The target was GTP cyclohydrolase 1 from Pseudomonas, the enzyme that catalyses the first step of bacterial folate synthesis. The binder was a nanobody, numbered here sequentially along its chain rather than by an antibody scheme.

Target sequence: MQNDKERSHAKARQGVIDILEYLGEDTNRQGLHETPERFLKSMVAQTVGYSQDPYRVLEKFFEEVAGYKNLIMLQNIHFESMCEHHLAPIVGNATVGYIPNGRVVGLSKLARVVDIFAKRLQIQERLTSEIGLALDEVLRPKGVGVIIRAKHNCLCTRGAYKPNANMTTTYFSGVLDSDAIKRGEFYTAAALPWGNGVHHSQ

Starting nanobody: EVQLVESGGGLVQAGGSLGLSCSASGLRFRTNTHGWYRQAPGKQREFVARILRDGNTSYADTVKGRFTISRDNAKNTVYLQMNSLKPEDTAVYYCSSKDRYTNPYWGQGTLVTVSS

Predicted complex (target, then binder):
């Protein structure tokens, strides 16, 4: 209902004001006048993935008559997410790949699916598994691989102060889970450098 | 134990309308994504409609404009209103529901037959 949404927004805005006052700030000063509304808009923008359907994105696949049968991989997919524990940034890269079984999706769709799941409150482990499970369900491939490497702002700037630490999480299914040689090929492909210093052999 | 029970299937003439319901239990209905799929004889199960936790919807191109998915969080029920039915809509219709980690749960299905 439109009125319920307006009431919910007003309560959320007052909550931000209450937090600022709890911190000892004067919420009437000119620098903070628009801050509650700006904060809410930012939070909504960073969580827009809740209103998007990643399964529908993947369901726009092609049926391949001649059938590409080898690993398809998109690496270095930049993402920004928000940790549900502290509402702090998680910033990193995803590598997503699969071995098709008749269904192939455009590479931009893989990147979009990563973005949809990332723009939700997250735990890195769940982000990794949500991407992998979505590919498995819709594309029904022979195997899926997902690798995420990310920095957590709370680890980098708070308490422990570990600015260089990266968290790695993985998801493997099908032949990429059961066959160590195939999984090794996935890791090798994911580690291949691109850009400065890369020769044309790949 | 998770249970999804579809109802409302039956025989209807082409151009007619039919409403399906799916009653859910044993799951976190409010936070799940719910959907309808269908399977005609000799064909693979295909997507029909999906509704997200915030009420946003997605539809297969073949049903867009004719079918409407909705949810009632208070009754733990998902609905599919089917209008302007065609013989090619004949299928067993399955309700689905999923949380953020797992493959979907499925109902047993309800048969919809559209006669010409």
């Amino acid at each position: 209902m439109q009125n319920d949404k307006e009431r919910s927004h007003a309560k959320a805005r007052q909550g931000v004001i209450d937090i600022l006052e709890y911190l000892g700030e004067d919420t009437n000063r000119q620098g903070l006048h628009e801050t509650p509304e700006r904060f809410l808009k930012s939070m909504v923008a960073q969580t827009v993935g809740y209103s998007q359907d990643p399964y529908r994105v993947l369901e726009k696949f092609f049926e391949e008559v001649a059938g590409y049968k080898n690993l398809i991989m998109l690496q270095n997919i930049h993402f920004e997410s928000m940790c549900e524990h502290h509402l702090a940034p998680i910033v990193g890269n995803a590598t997503v790949g699969y071995i098709p079984n008749g269904r192939v999706v455009g590479l931009s769709k893989l990147a979009r699916v990563v973005d949809i799941f990332a723009k939700r409150l997250q735990i890195q482990e769940r982000l990794t598994s949500e991407i992998g499970l979505a590919l498995d369900e819709v594309l029904r491939p022979k195997g899926v691989g997902v690798i995420i490497r990310a920095k957590h702002n709370c680890l980098c700037t708070r308490g422990a102060y570990k600015p260089n630490a990266n968290m790695t999480t993985t998801y493997f299914s099908g032949v990429l889970d059961s066959d160590a040689i195939k999984r090794g090929e996935f890791y090798t492909a994911a580690a291949l450098p691109w850009g400065n210093g890369v020769h044309h052999s790949q | 134990e998770v249970q999804l029970v579809e109802s409302g299937g039956g025989l209807v003439q082409a151009g007619g309308s039919l409403g399906l319901s799916c009653s859910a239990s044993g799951l976190r209905f409010r936070t799940n994504t719910h959907g309808w799929y269908r399977q005609a004889p000799g064909k693979q199960r295909e997507f029909v409609a999906r509704i997200l936790r915030d009420g946003n919807t997605s539809y297969a191109d073949t049903v867009k404009g004719r079918f409407t998915i909705s949810r009632d969080n208070a009754k733990n029920t998902v609905y599919l209103q089917m209008n302007s039915l065609k013989p090619e809509d004949t299928a067993v219709y399955y309700c689905s529901s999923k949380d953020r980690y797992t493959n979907p749960y499925w109902g047993q299905g309800t048969l919809v037959t559209v006669s010409s």

The site combined the target's helix-and-loop stretch from Y50 to K60 with a helical face bearing R126, E130 and E137. CDR2 and the nearby framework met the former, while CDR3 reached the latter and the target's Y55. All structures and effects on binding came from a prediction model's assessment of the interface, and none was measured.

## Design 1: R50 and S58

R50→H/S58→Q, both in CDR2, underperformed the starting design in silico by a wide margin. The binder's R50 had formed salt bridges with the target's D53 and E59, while S58 had hydrogen-bonded to D53 and rested against the target's R56. The variant could not be placed reliably. Histidine is shorter than arginine and mostly uncharged, and glutamine is bulkier than serine, so either edit could have been responsible.

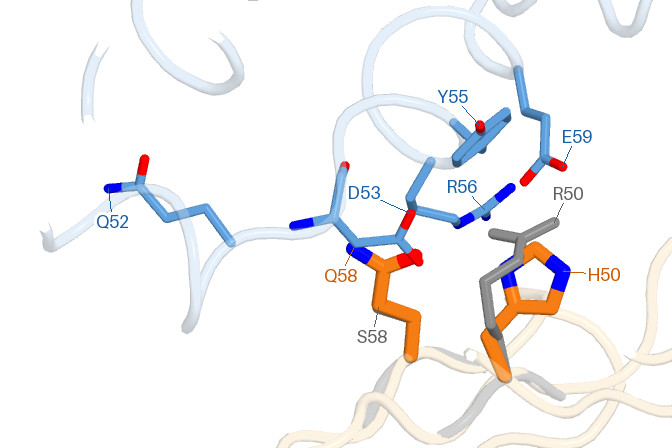
R50→H/S58→Q laid onto the earlier pose near the target's D53, R56 and E59, with old side chains gray, new ones orange and target residues blue. The close-ups each come from a single predicted structure, whose polar contacts are dashed; only those that persist from model to model count as bonds in the text.

## Design 2: R100

The predicted effect of R100→E in CDR3 was negative. Arginine had lain close to the target's like-charged R120 and R126, but it had also hydrogen-bonded to the L121 backbone and paired with E130. Glutamate left the pose uncertain. Repulsion from E130 and the loss of those bonds may have outweighed any attraction to the target's arginines.

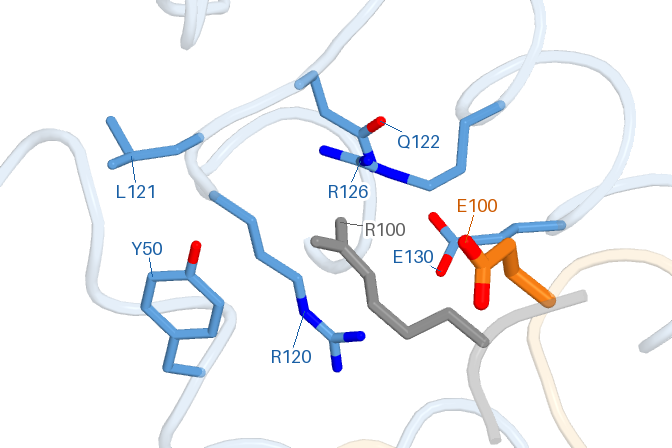
R100→E near the target's R120, L121, R126 and E130.

## Design 3: S58

With S58→D alone, the predicted effect was strongly negative, and no dependable pose emerged. The edit replaced a small, neutral hydrogen-bond donor with a carboxylate beside the target's D53. Charge repulsion was a likely cause, despite the nearby positive charge of the target's R56.

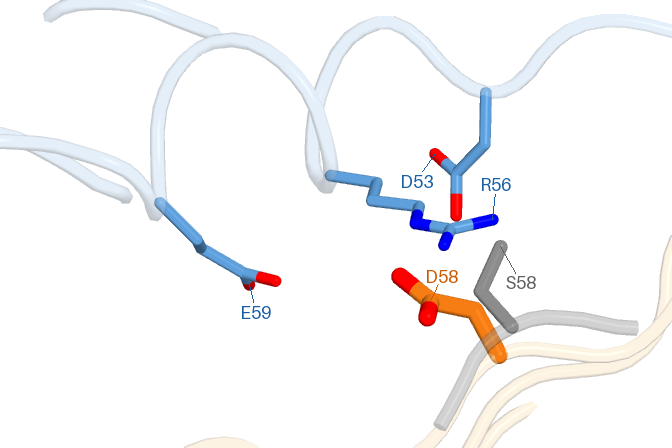
S58→D beside the target's D53, R56 and E59.

## Design 4: T102 and P104

The CDR3 pair T102→S/P104→L outperformed the starting design in silico and became the best design so far. Threonine had grazed the target's L133, and serine lightly touched Y55 and E130 as well. Leucine made less contact with the target's E137 than proline had, and the binder's R100 lost its salt bridge to E130. These contacts did not explain the gain, and neither edit could be credited alone.

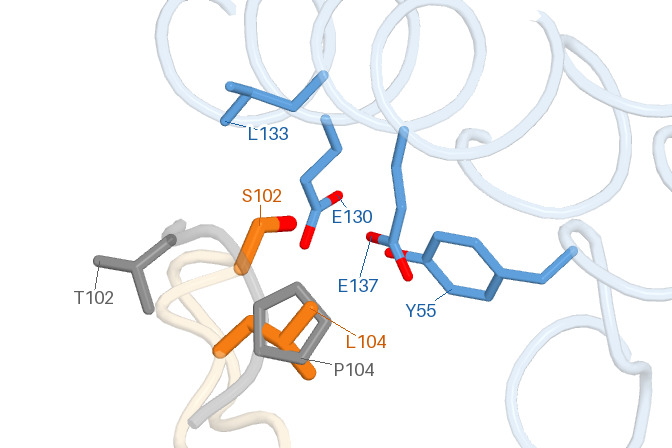
T102→S/P104→L near the target's Y55, E130, L133 and E137.

## Design 5: N56

N56→D in CDR2 badly underperformed the best design so far in silico. Asparagine had hydrogen-bonded to the backbone of the target's S51, whereas the variant had no reliable pose. Aspartate keeps the shape but cannot donate a side-chain hydrogen bond, and its charge may have been unwelcome near this partly acidic stretch.

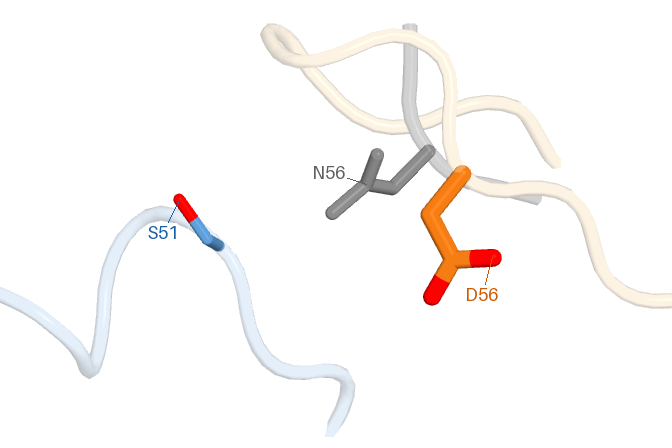
N56→D beside the target's S51.

## Design 6: Y101

Y101→Q in CDR3 had a neutral predicted effect and was not kept. The tyrosine ring had rested against the target's R126, while glutamine found no lasting partner. The ring contact therefore seemed to contribute little.

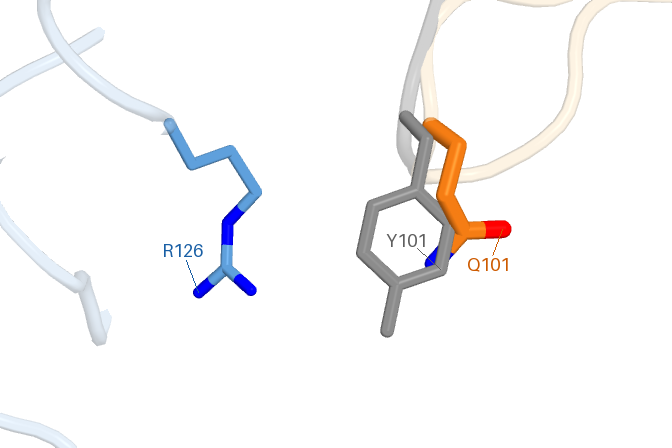
Y101→Q near the target's R126.

## Design 7: S58 and Y101

For S58→A/Y101→I, the predicted effect was sharply negative, with no trustworthy pose. Alanine removed the hydroxyl that had bonded to the target's D53, and isoleucine replaced the ring lying against R126. Since position 101 had tolerated glutamine, suspicion fell on the loss of serine, although a branched isoleucine could also have disturbed CDR3.

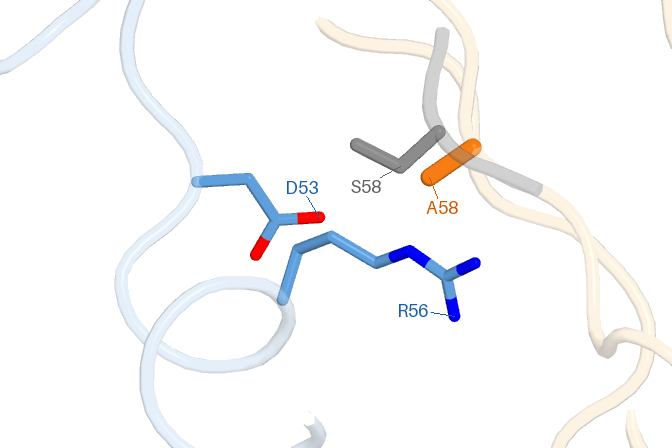
S58→A beside the target's D53 and R56.

## Design 8: R50 and Y59

R50→P/Y59→W in CDR2 underperformed heavily in silico. The binder's R50 had bridged the target's D53 and E59 and leaned on Y55, while the binder's Y59 had made a backbone hydrogen bond to the target's R56. The variant's position was unresolved. Proline removed the positive charge and may have distorted the strand, but harm from the larger tryptophan could not be excluded.

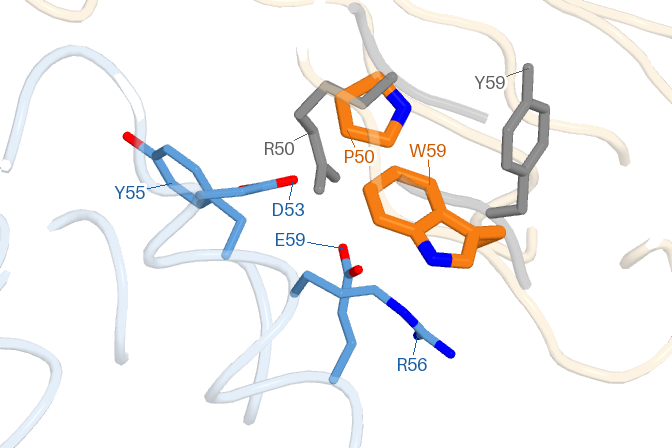
R50→P/Y59→W laid onto the earlier pose near the target's D53, Y55, R56 and E59.

## Design 9: L104

L104→G in CDR3 performed about the same in silico as the best design so far, so leucine stayed. It had only brushed the target's E137, and glycine made no persistent contact. The leucine side chain appeared dispensable.

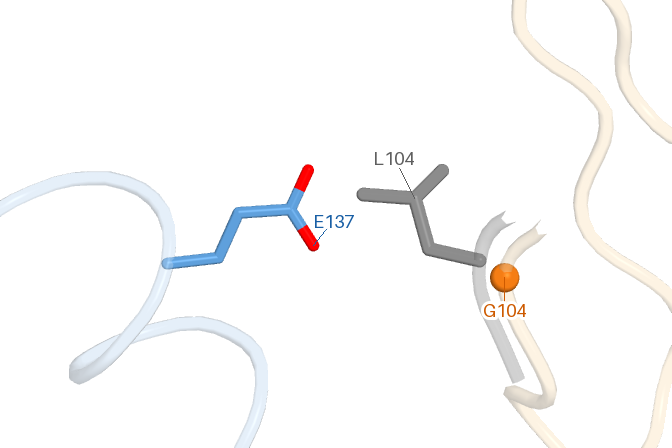
L104→G near the target's E137.

## Design 10: K98

K98→R in CDR3 had a positive predicted effect and was carried forward. Lysine had lain against the target's Y55 and formed a salt bridge with E137. Arginine kept both interactions and added a hydrogen bond to Y55, probably because its broad guanidinium group can serve several partners at once. The binder's S102 also gained a hydrogen bond to the target's E130, while R50 lost its contact with Y55.

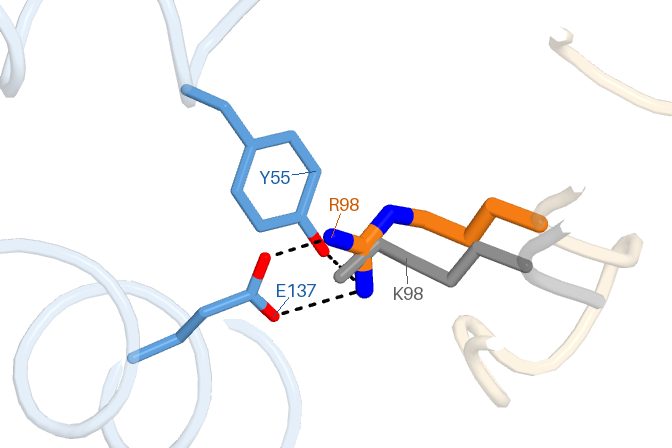
K98→R beside the target's Y55 and E137.

## Design 11: Y59

The predicted effect of Y59→F in CDR2 was negligible, and tyrosine was retained. The hydrogen bond to the target's R56 survived, as expected for a bond made through the binder's backbone. The tyrosine hydroxyl seemed unnecessary.

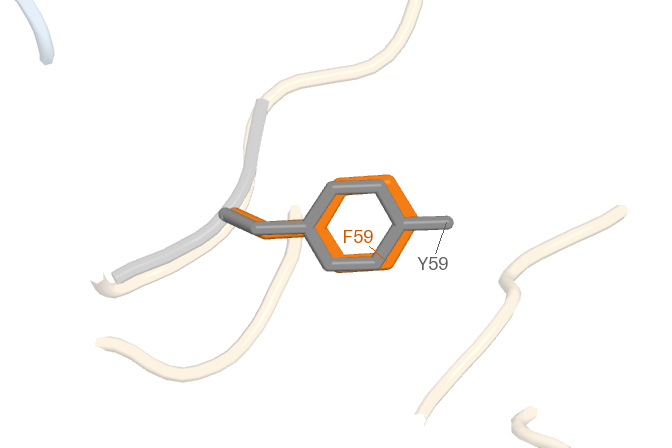
Y59→F, with no target residue close enough to be drawn.

## Design 12: Y101

Y101→W came out level with the best design so far in silico and was set aside. Tyrosine now only skimmed the target's R126 and E130, whereas tryptophan settled against I123 and R126. However, hydrogen bonds from the binder's Q44 to the target's R103 and from S102 to E130 disappeared, perhaps offsetting the fuller packing.

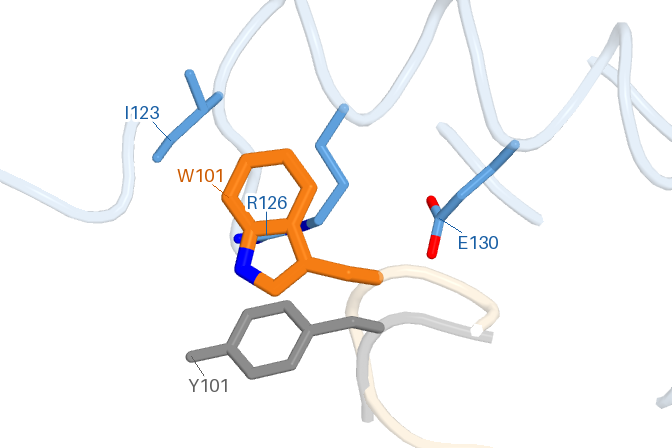
Y101→W near the target's I123, R126 and E130.

## Design 13: L52 and D54

In silico, the CDR2 pair L52→F/D54→N underperformed severely. Leucine had covered the target's S51, Q52 and D53, but phenylalanine met only Q52 and D53. Aspartate had hydrogen-bonded to S51, which asparagine merely grazed, along with Y50. The binder's S58 and Y59 lost their hold on the target's R56, and S102 lost its bond to E130. Despite some new packing elsewhere, CDR2 seemed to have shifted unfavorably, through either edit or both.

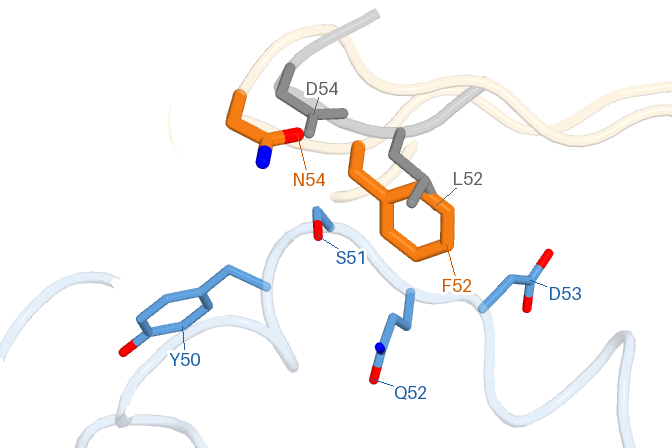
L52→F/D54→N beside the target's Y50, S51, Q52 and D53.

## Design 14: L104

L104→A made no appreciable difference in silico and was not adopted. The faint contact with the target's E137 vanished, while the binder's framework R45 gained a backbone hydrogen bond to the target's R140. As with glycine, side-chain size seemed to matter little here.

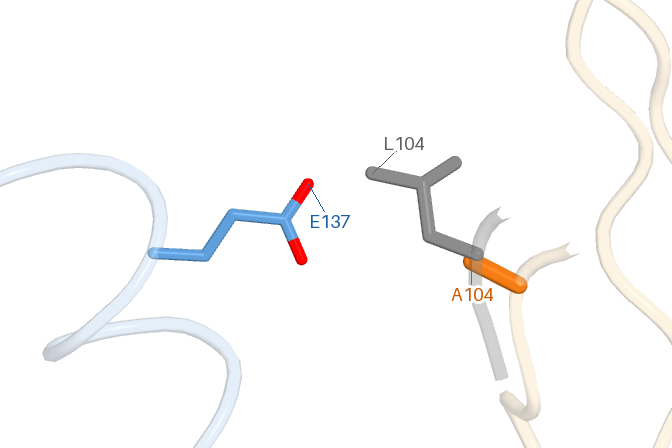
L104→A near the target's E137.

## Design 15: R53

For R53→K in CDR2, the predicted effect was neutral, so arginine remained. Lysine lay against the target's Y50 as arginine had, although the binder's S102 lost its bond to E130. These long, positive side chains appeared interchangeable.

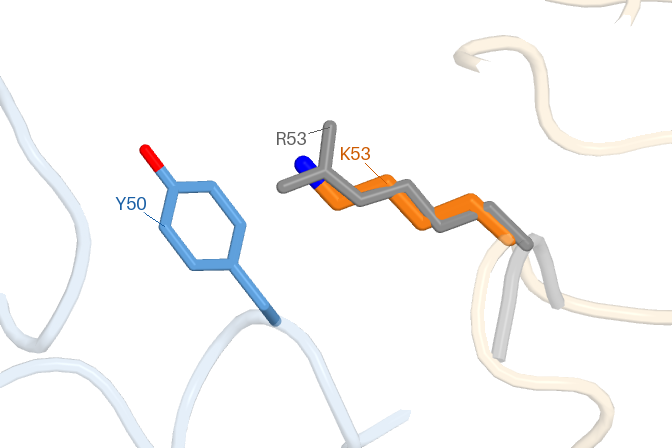
R53→K beside the target's Y50.

## Design 16: L52 and Y59

L52→E/Y59→E had a large negative predicted effect, and the binder could not be positioned with confidence. One glutamate replaced the leucine covering the target's S51 to D53, and the other replaced the tyrosine whose backbone had bonded to R56. Added negative charge near the target's D53 was a plausible cause, though the edits were not tested separately.

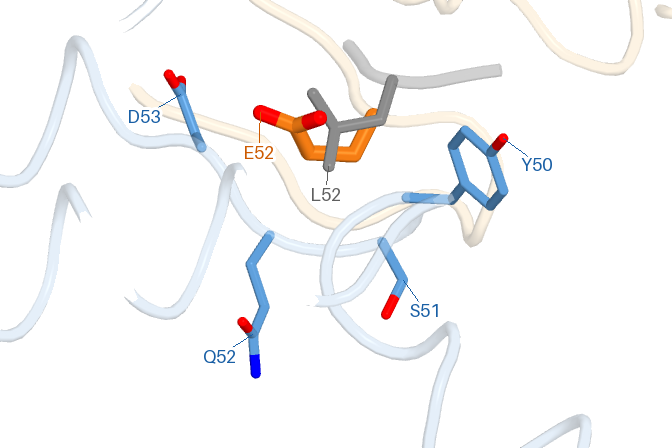
L52→E beside the target's S51, Q52 and D53.

## Design 17: R53

R53→A outperformed the best design so far in silico and replaced it. Alanine gave up arginine's contact with the target's Y50, and the binder's R100 took up packing against that ring. Removing a long side chain may have made room for CDR3, which lysine would not have done. The gain came even though the binder's D54 lost its packing against the target's S51, and N56 and S58 lost their hydrogen bonds to S51 and D53, respectively.

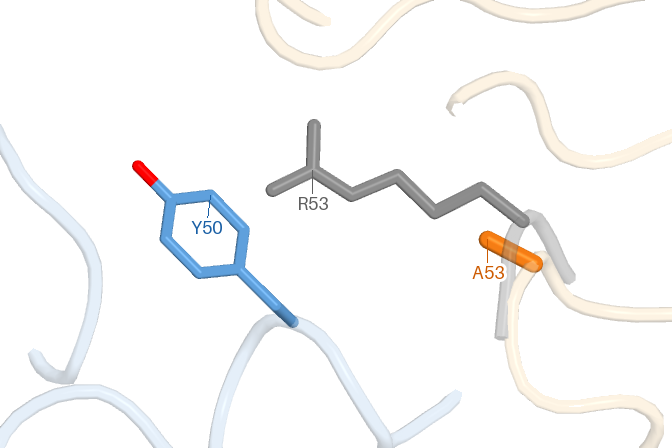
R53→A near the target's Y50.

## Design 18: R100 and Y101

The predicted effect of R100→P/Y101→W in CDR3 was strongly negative. Proline abandoned arginine's contact with the target's Y50 and only brushed E130, while tryptophan rested against R126 as tyrosine had. The CDR2 contacts lost in design 17 returned without rescuing the result. Because tryptophan had been tolerated in an earlier background, proline was the likelier cause, perhaps through lost packing or a constrained loop.

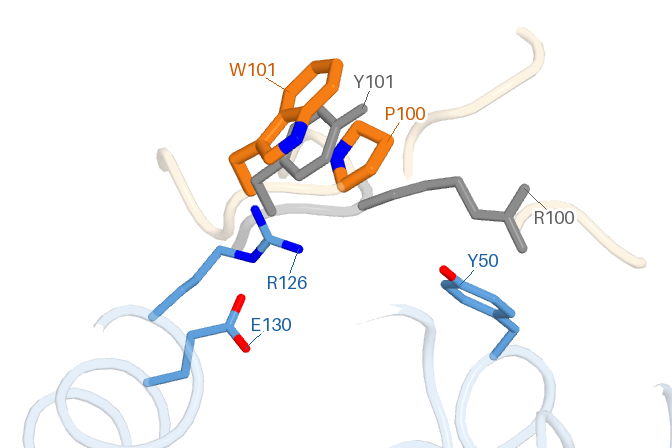
R100→P/Y101→W near the target's Y50, R126 and E130.

## What the predictions favored

The best design overall was design 17, carrying R53→A/K98→R/T102→S/P104→L. It far outperformed the starting nanobody in silico, and its interface was predicted with confidence.

Final nanobody: EVQLVESGGGLVQAGGSLGLSCSASGLRFRTNTHGWYRQAPGKQREFVARILADGNTSYADTVKGRFTISRDNAKNTVYLQMNSLKPEDTAVYYCSSRDRYSNLYWGQGTLVTVSS

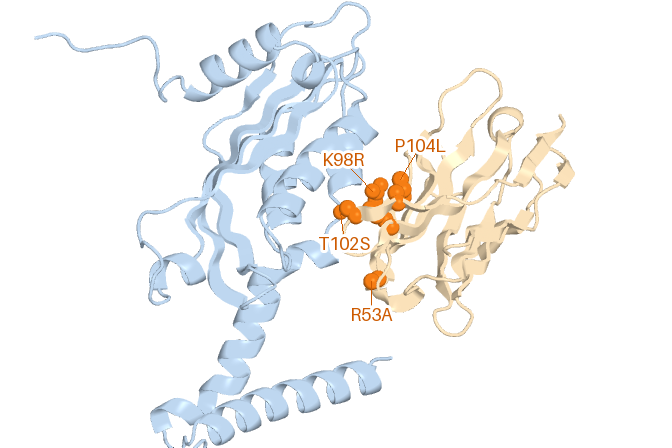
The final complex, with the target pale blue, the binder pale orange and the side chains that differ from the start as orange spheres.

The predictions favored arginines facing the target's acidic residues: the binder's R50 against D53 and E59, and R98 against E137 and Y55. Around them, the binder's L52 covered the target's S51 to D53, and F47, S58 and the Y59 backbone held the target's R56. Framework Q44 and R45 bonded to the target's R140. Every design that replaced R50, L52 or S58 fared much worse, though only S58 was edited alone. Since the final S58 no longer bonded to D53, its small size and neutrality may have mattered alongside its hydroxyl.

Alanine was preferred over a long basic residue at binder position 53, with R100 lying against the target's Y50. Serine at 102 supplied a hydrogen bond to the target's E130. Binder position 101 tolerated glutamine or tryptophan, 104 tolerated glycine or alanine, and 59 tolerated phenylalanine, all without predicted gain.

The clearest features to avoid were acidic side chains at binder positions 56, 58 and 100. With less certainty, because the edits were paired, the predictions also argued against glutamate or phenylalanine at 52 and proline at 50 or 100.